# Side-chain swaps in a minibinder against FlgN

The starting design is a 66-residue minibinder whose two helices lie against a mostly helical surface of its target, the FlgN protein from Planctomycetota. All structures and binding effects here are computed; none of these binders has been made or assayed.

Target sequence: MNCQLLASKIQQLQPESSTQDIARLCLLLSNVSEKLDELQDERNLRAAWSEVGLKLQAATDQHAAMTEELEELASSDPEQFSRDQIWVLIRAIKVQSQVLQMYVGQPALDV

Starting design: SPEKEKVKELKKEISSLEELFDERIEEYKKAGSEAGKAKAEALADIKKEYFGFIKRIFEILKIALN

In silico complex, binder last:
């Protein structure tokens, strides 16, 4: 199965999804499935899609929450930040790194 | 300080990740298919959004840790 067919099936299952959301979901599905041909089976597709959809929602929610926290910190003087505030920013970078790793996947994954 | 050490570690991690994104985007573009193009565009959009945010945080940390 190629990504065009996969994107078409995703759009059929979730017709309200934006083109951007479908593309991100396709990217995540191809990263978690070692064999895209297994996704021709609707049960396999639904299982993989459910798992990836939860990860995508979690990533989006975390990014939004971190953006709000950063905006609050940015309204104050960084030279006066406490140790705890500095560690909030450090943890924010680590969380974003983990999300980025989810999108880029492992080397040598199928296209 | 432990904060400065962690920031240095994260800079290396983020730099390596940005290189991997650039490499993967080019791999998808080189494939020449519509699917490869869509994946490259998705990664490019994610790169712009997330690395921009991370670079803002590093700039703030540079000031805070002086």
């Amino acid at each position: 199965m190629n990504c065009q067919l996969l994107a078409s099936k995703i759009q059929q299952l979730q017709p309200e999804s934006s083109t951007q959301d479908i593309a991100r979901l396709c990217l995540l599905l191809s990263n978690v499935s070692e064999k895209l041909d297994e996704l021709q089976d609707e049960r396999n597709l639904r299982a993989a899609w459910s798992e990836v959809g939860l990860k995508l929602q979690a990533a989006t929610d975390q990014h939004a929450a971190m953006t709000e926290e950063l905006e609050e910190l940015a309204s104050s003087d960084p030279e006066q930040f406490s140790r705890d505030q500095i560690w909030v920013l450090i943890r924010a970078i680590k969380v974003q790194s983990q999300v980025l790793q989810m999108y880029v996947g492992q080397p040598a994954l199928d296209v | 300080s432990p904060e400065k050490e962690k920031v240095k570690e994260l800079k290396k991690e983020i730099s390596s990740l940005e290189e991997l994104f650039d490499e993967r985007i080019e791999e998808y573009k080189k494939a020449g298919s519509e699917a490869g193009k869509a994946k490259a565009e998705a990664l490019a959009d994610i790169k712009k959004e997330y690395f921009g945010f991370i670079k803002r945080i590093f700039e703030i940390l540079k000031i805070a840790l002086n």

The binder's first helix follows the target from R83 to V104, placing nonpolar side chains against I90, I93 and L100. Its second helix runs back from target C3 and L27, past H63 and L70, to P78. Each variant is built on the best design so far, the incumbent, and compared with it.

## Variant 1: E13K

Q: What does reversing a charge on the first helix with E13K do?

A: Predicted affinity is about the same, and the starting design stays. The glutamate's salt bridge to target K94 and hydrogen bond to S97 disappear, and lysine finds no lasting partner. These polar links seem to contribute little overall.

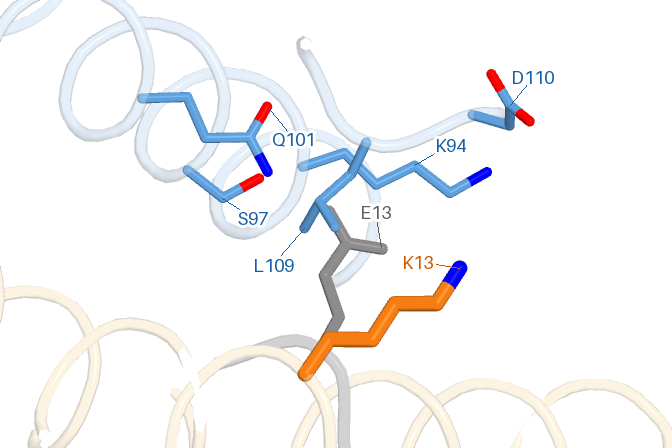
E13K is shown with target K94, S97 and Q101, with the old side chain gray, the new one orange and target residues blue. These views use one predicted model apiece and draw its polar contacts as dashes; only those that persist from model to model count as bonds in the text.

## Variant 2: F21I

Q: How does F21I, trading a ring for a branched chain, fare?

A: It ties in the prediction and is not kept. Isoleucine meets target L100 and V104 as phenylalanine does, suggesting that this nonpolar patch does not require a ring.

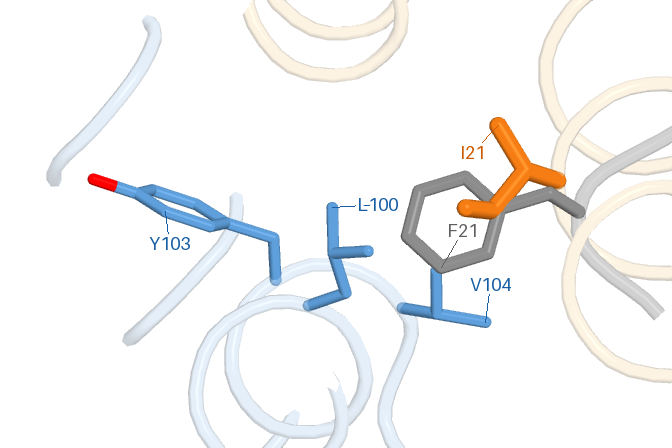
F21I is shown beside target L100, Y103 and V104.

## Variant 3: I14T+L20E+F21Y+E49L

Q: What follows from I14T+L20E+F21Y+E49L, spread over both helices?

A: The modelled interaction is essentially unchanged, so the incumbent stands. Binder T14 only grazes target I93 and S97, and binder E20 only grazes V104. Tyrosine adds a hydrogen bond to the target's L100 backbone. Leucine at 49 rests against target H63, giving up glutamate's hydrogen bond there and its salt bridge to target R24. Gains and losses may cancel.

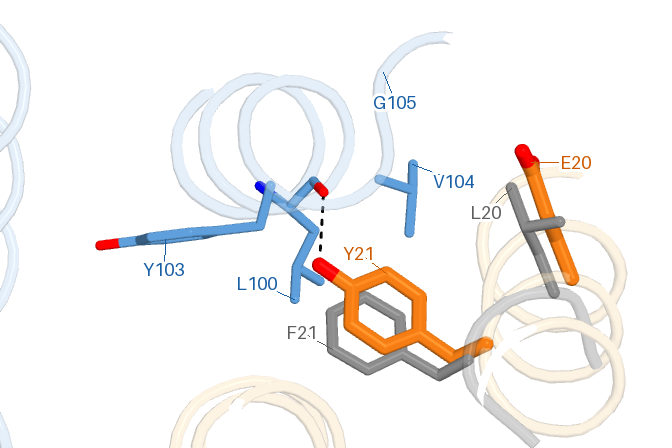
F21Y and L20E appear with target L100, Y103 and V104.

## Variant 4: E34T

Q: Does E34T, near the start of the second helix, matter?

A: It comes out far behind in the prediction and is dropped. The glutamate has no consistent target partner, yet the variant cannot be placed reliably. Contacts do not explain this; threonine's lower preference for helices might contribute.

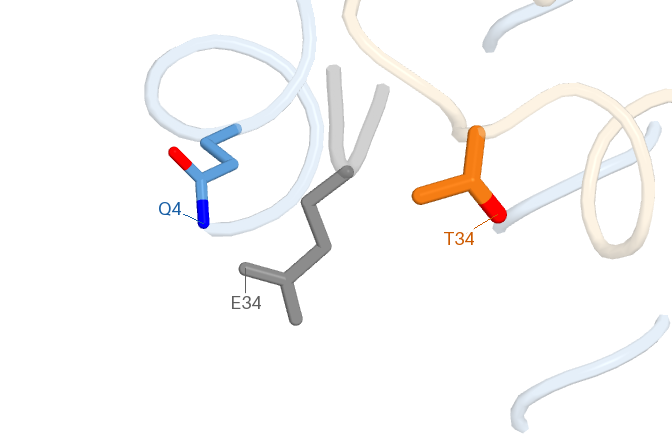
E34T is shown near target Q4, with the variant laid onto the earlier design's pose.

## Variant 5: I63V

Q: What happens when I63V shortens a side chain near the binder's end?

A: Predicted affinity holds level, and isoleucine stays. Both residues lean on target P78, so the extra carbon appears dispensable.

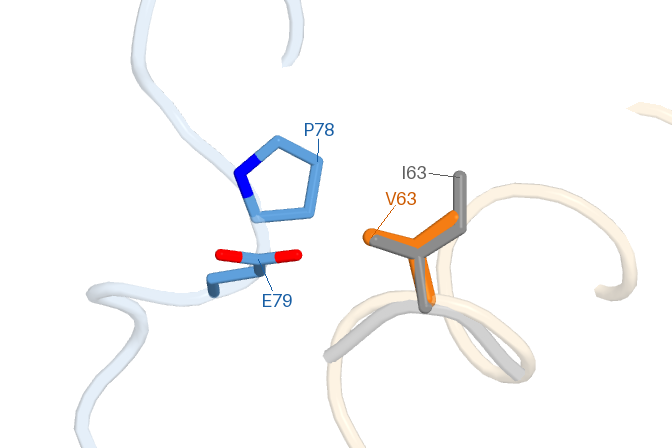
I63V is shown beside target P78 and E79.

## Variant 6: A38L

Q: What does A38L do early in the second helix?

A: The modelled interaction gets stronger, making this the incumbent. Alanine hardly reaches target A23, whereas leucine settles against C3, A23 and C26, probably burying more nonpolar surface. Binder Y50 also gains contact with target Y103.

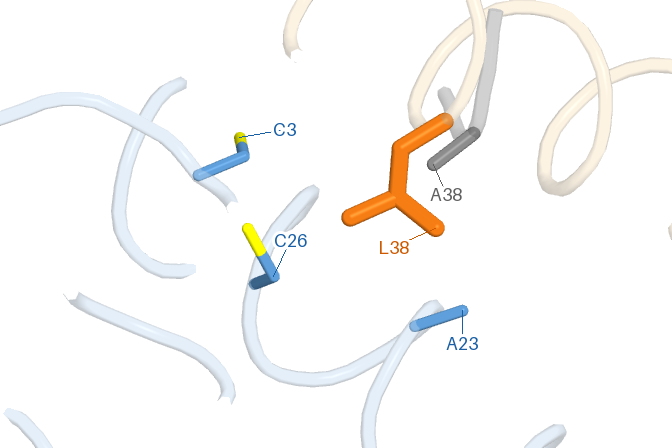
A38L appears with target C3, A23 and C26.

## Variant 7: F51V

Q: How does F51V, midway along the second helix, compare?

A: It draws level in the prediction and is set aside. Phenylalanine lies against target L100, while valine just brushes it. Other binder residues also cover L100, which may make the loss tolerable.

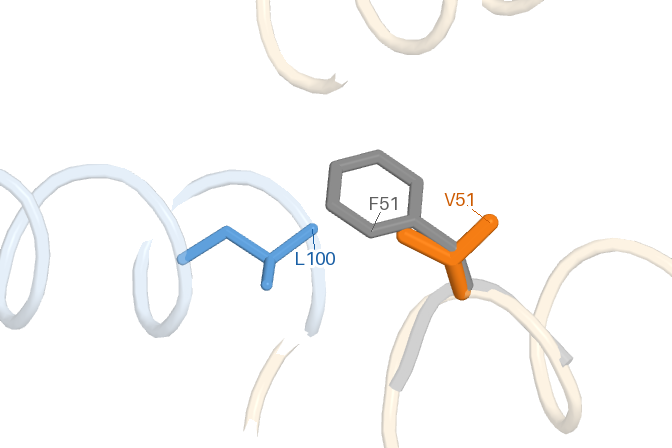
F51V is shown with target L100.

## Variant 8: D45W

Q: What comes of replacing a small acid with a large aromatic in D45W?

A: Predicted affinity is lower, so aspartate stays. Tryptophan lies against target R24, which aspartate only skims, but binder L38 loses target C3 and C26. The bulk may shift the helix, or removing a negative charge near arginine may carry a cost.

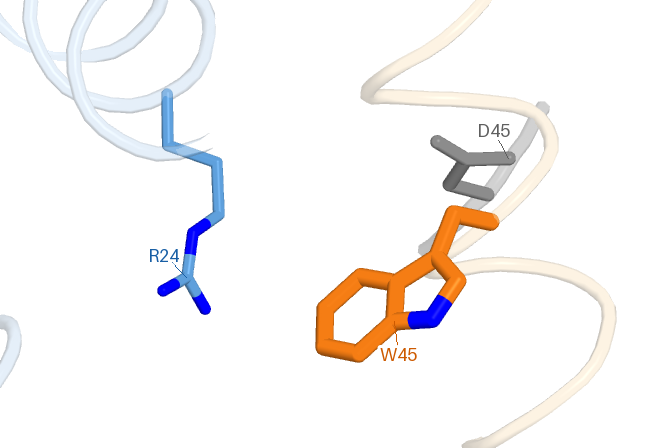
D45W is shown beside target R24.

## Variant 9: K39L

Q: What is the effect of K39L, next to the leucine at 38?

A: Predicted affinity is higher, and the swap is carried forward. Lysine contacts target C3 and L27 and hydrogen-bonds to S30. Leucine gives up that bond, keeps C3 and L27, and adds A23 and L109, a nonpolar cluster that plausibly prefers an uncharged partner.

Binder R24 and Y28 now reach A108 in the target's tail, and Y28 hydrogen-bonds to the L109 backbone. The gain comes even though binder L38 loses target C3 and C26.

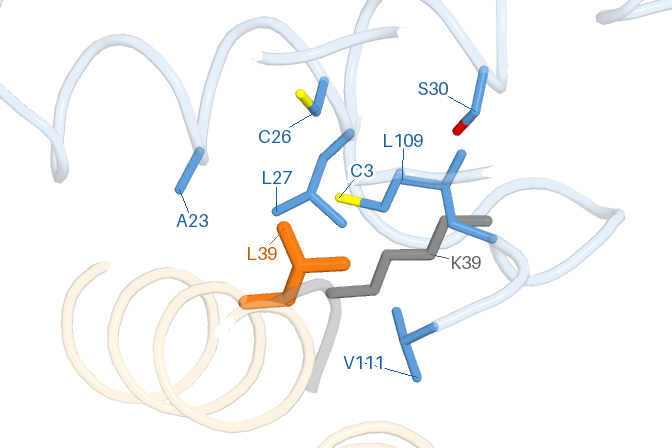
K39L appears among target C3, A23, L27, S30 and L109.

## Variant 10: L20E+F21Y+E49L+I57A

Q: Where does L20E+F21Y+E49L+I57A land?

A: It comes out ahead in the prediction, and all four swaps join the incumbent. Binder E20 keeps contact with target V104, and Y21 adds a hydrogen bond to the target's L100 backbone. Binder L49 touches target H63 without glutamate's hydrogen bond. Alanine at 57 retains target I93 but loses L70 and L89, while binder F53 gains target A92 and binder I60 gains A74 and L89.

The smaller alanine may let its neighbours settle closer. Variant 3 shares three of these swaps but includes I14T and has a different background, so no single swap earns the credit.

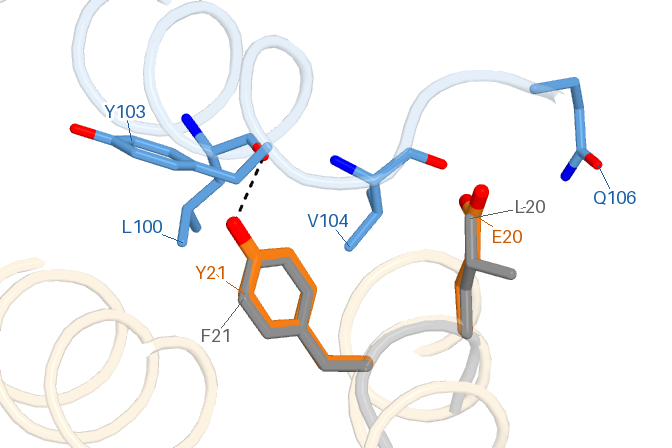
F21Y and L20E are shown with target L100, V104 and Q106.

## Variant 11: E41K+F53L+A57I+I63K

Q: What does E41K+F53L+A57I+I63K do along the second helix?

A: Modelled binding hardly moves, and none is kept. Binder position 41 still only grazes target Q20. Leucine at 53 loses target T67 and A92, and lysine at 63 loses E79, while isoleucine at 57 adds M66, L70 and L89. More bulk at 57 may offset less at 53.

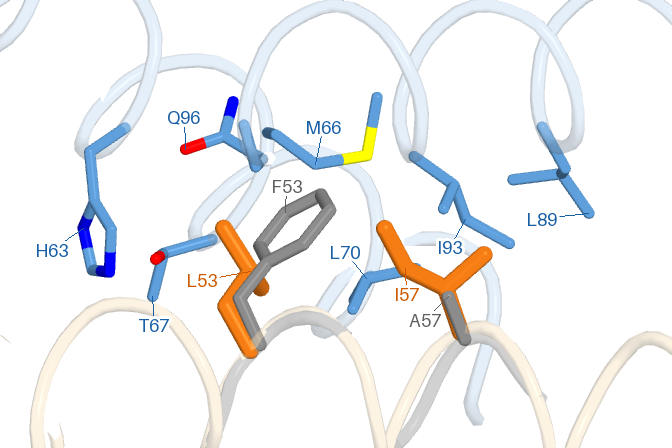
F53L and A57I appear with target M66, L70, L89 and I93.

## Variant 12: L10M

Q: Does the more flexible side chain of L10M change anything?

A: Predicted affinity is much the same, so leucine remains. Methionine keeps target I90 and I93 and adds K94, while binder E13 loses its salt bridge to that lysine. Either nonpolar chain seems adequate.

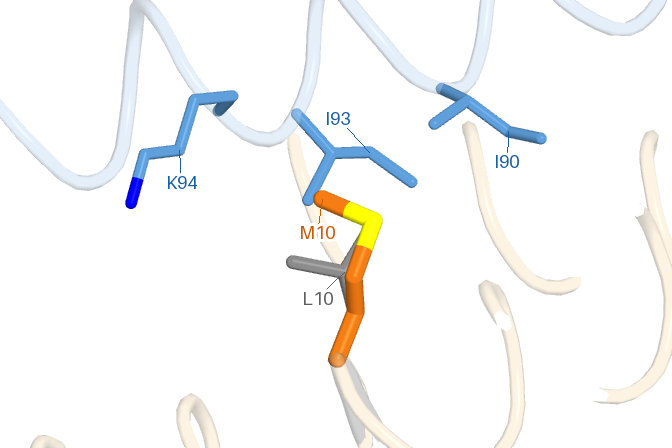
L10M is shown with target I90, I93 and K94.

## Variant 13: L10V+Y21L+L39Y+L43H

Q: How does L10V+Y21L+L39Y+L43H compare with the incumbent?

A: The modelled interaction gets weaker, and the set is discarded. Valine at 10 trades target I90 and I93 for K94, and leucine at 21 loses the bond to the L100 backbone. Tyrosine at 39 loses target A23 but gains C26 and a hydrogen bond to the C3 backbone. Histidine at 43 keeps target L27, though it is more polar than leucine. Poorer nonpolar coverage could be responsible, but the swaps cannot be separated.

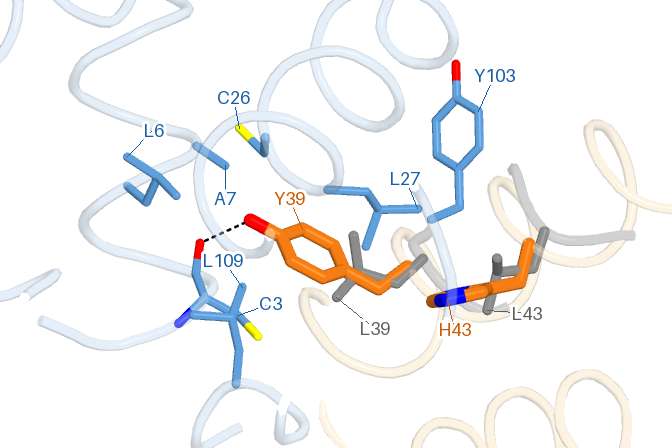
L39Y and L43H appear with target C3, C26, L27 and L109.

## Variant 14: Y28W+A35W+L38R+Y50T

Q: What results from Y28W+A35W+L38R+Y50T?

A: Predicted affinity is much lower, leaving the incumbent in place. Binder W28 keeps the bond to target L109, W35 spreads across target residues including A7, I22 and A23, and R38 meets target T19. Threonine at 50 loses target H63 and V99, while binder I46, L49 and F53 lose target R24, H63 and M66, respectively. The added bulk at one end apparently fails to make up for a looser centre.

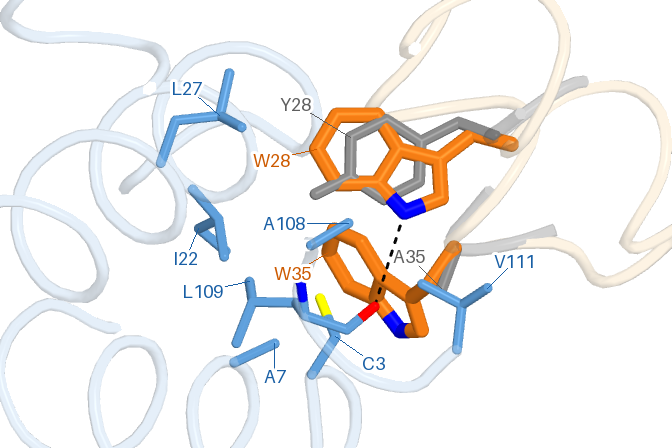
A35W and Y28W are shown with target C3, A7, I22 and L109.

## Variant 15: E3W+I14H+R24W+A42Y

Q: What happens when E3W+I14H+R24W+A42Y introduces four ring-bearing side chains?

A: The variant falls behind in the prediction and is not adopted. Binder W3 gains target I90 but forfeits the R83 salt bridge, and H14 hydrogen-bonds to target S97. Binder W24 exchanges target A108 for V104 and P107, while Y42 presses against target R24, L27 and Y103. Elsewhere, binder V7, L10 and E13 lose links to target I90, I93 and K94, so the rings may unseat the first helix.

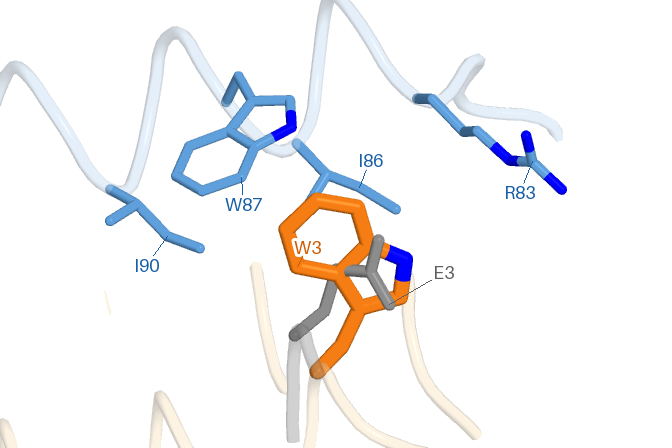
E3W appears with target R83, I86, W87 and I90.

## Variant 16: L39A

Q: What does trimming a side chain with L39A do?

A: Predicted affinity is lower, and leucine is retained. Alanine loses target C3, A23 and L109 and scarcely reaches L27. This site seems to need size as well as nonpolar character.

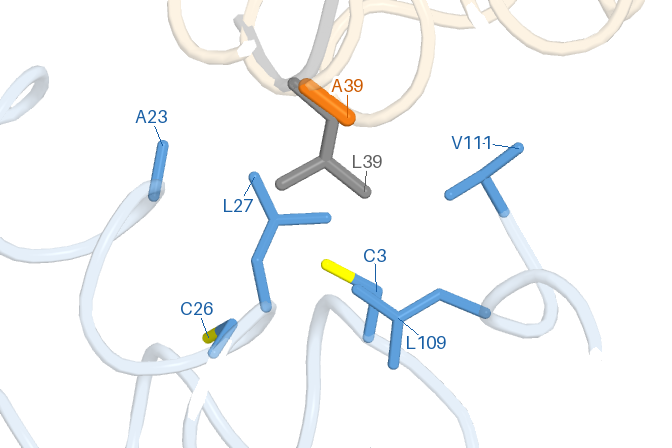
L39A is shown among target C3, A23, L27 and L109.

## Variant 17: L39E

Q: How does L39E, placing an acid at the same position, fare?

A: The modelled interaction gets far weaker, so the incumbent stays. Glutamate still reaches target C3, A23 and L27, but loses L109. Since it does worse than alanine despite touching more, the likely cost is holding a negative charge in nonpolar surroundings.

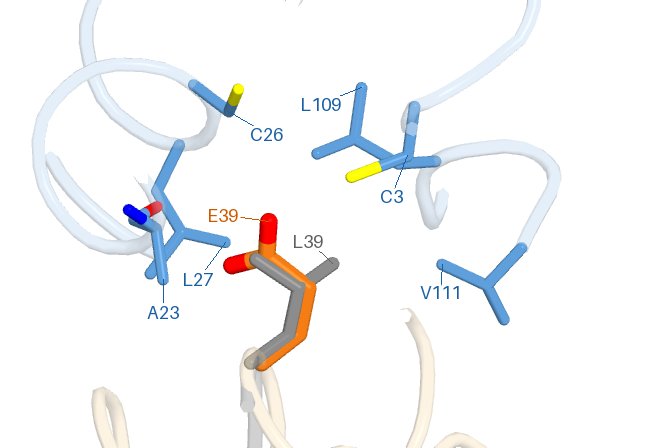
L39E appears among target C3, A23, L27 and L109.

## Variant 18: E20F+Y28I+I46L+I63D

Q: What is the effect of E20F+Y28I+I46L+I63D?

A: It comes out behind in the prediction and is not kept. Binder F20 still meets target V104, binder L46 keeps target R24 and Y103, and binder D63 keeps P78 but loses E79. Isoleucine at 28 lets go of the target's tail, backbone hydrogen bond included, and binder R24, A35 and L39 also lose contacts there. Releasing the tail is a plausible cause, though Y28I is never tried alone.

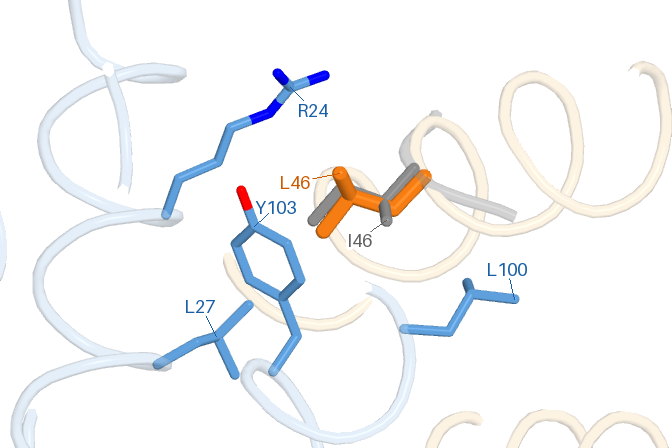
I46L is shown with target R24, L27 and Y103.

## The final design: L20E+F21Y+A38L+K39L+E49L+I57A

Variant 10 is the best overall, with predicted affinity far higher than that of the starting design.

Final sequence: SPEKEKVKELKKEISSLEEEYDERIEEYKKAGSEAGKLLAEALADIKKLYFGFIKRAFEILKIALN

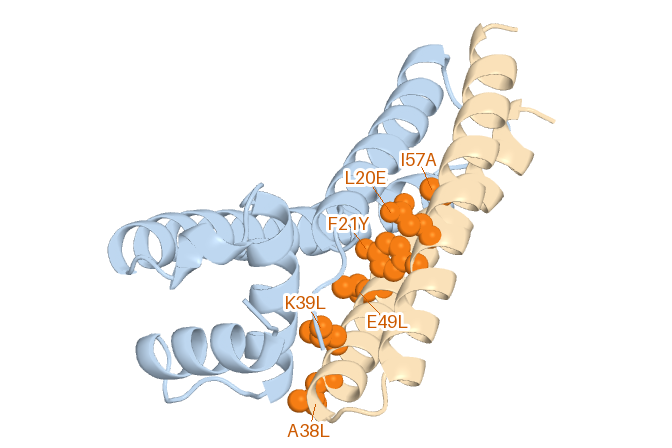
The whole final complex is shown with the target pale blue, the binder pale orange and side chains that differ from the start as orange spheres.

## What this target wants from a binder

The predictions most clearly favor leucine at binder position 39, facing target C3, A23, L27 and L109. Leucine at 38 also helps when introduced, although its contacts later fade.

The favored design covers target I90, I93 and L100 with nonpolar L10, I14 and L17. Aromatic Y50 and F53 occupy the centre near target H63 and Q96, while aliphatic I60 and L61 meet target L89. Tyrosines at 21 and 28 hydrogen-bond to the target backbone, although their individual value is uncertain. Positions 13, 51 and 63 tolerate the single swaps tried.

The predictions argue against charge or alanine at 39, threonine at 34 and tryptophan at 45. They also disfavor combinations that add bulky rings while giving up contacts at the centre, along the first helix or with the target's tail.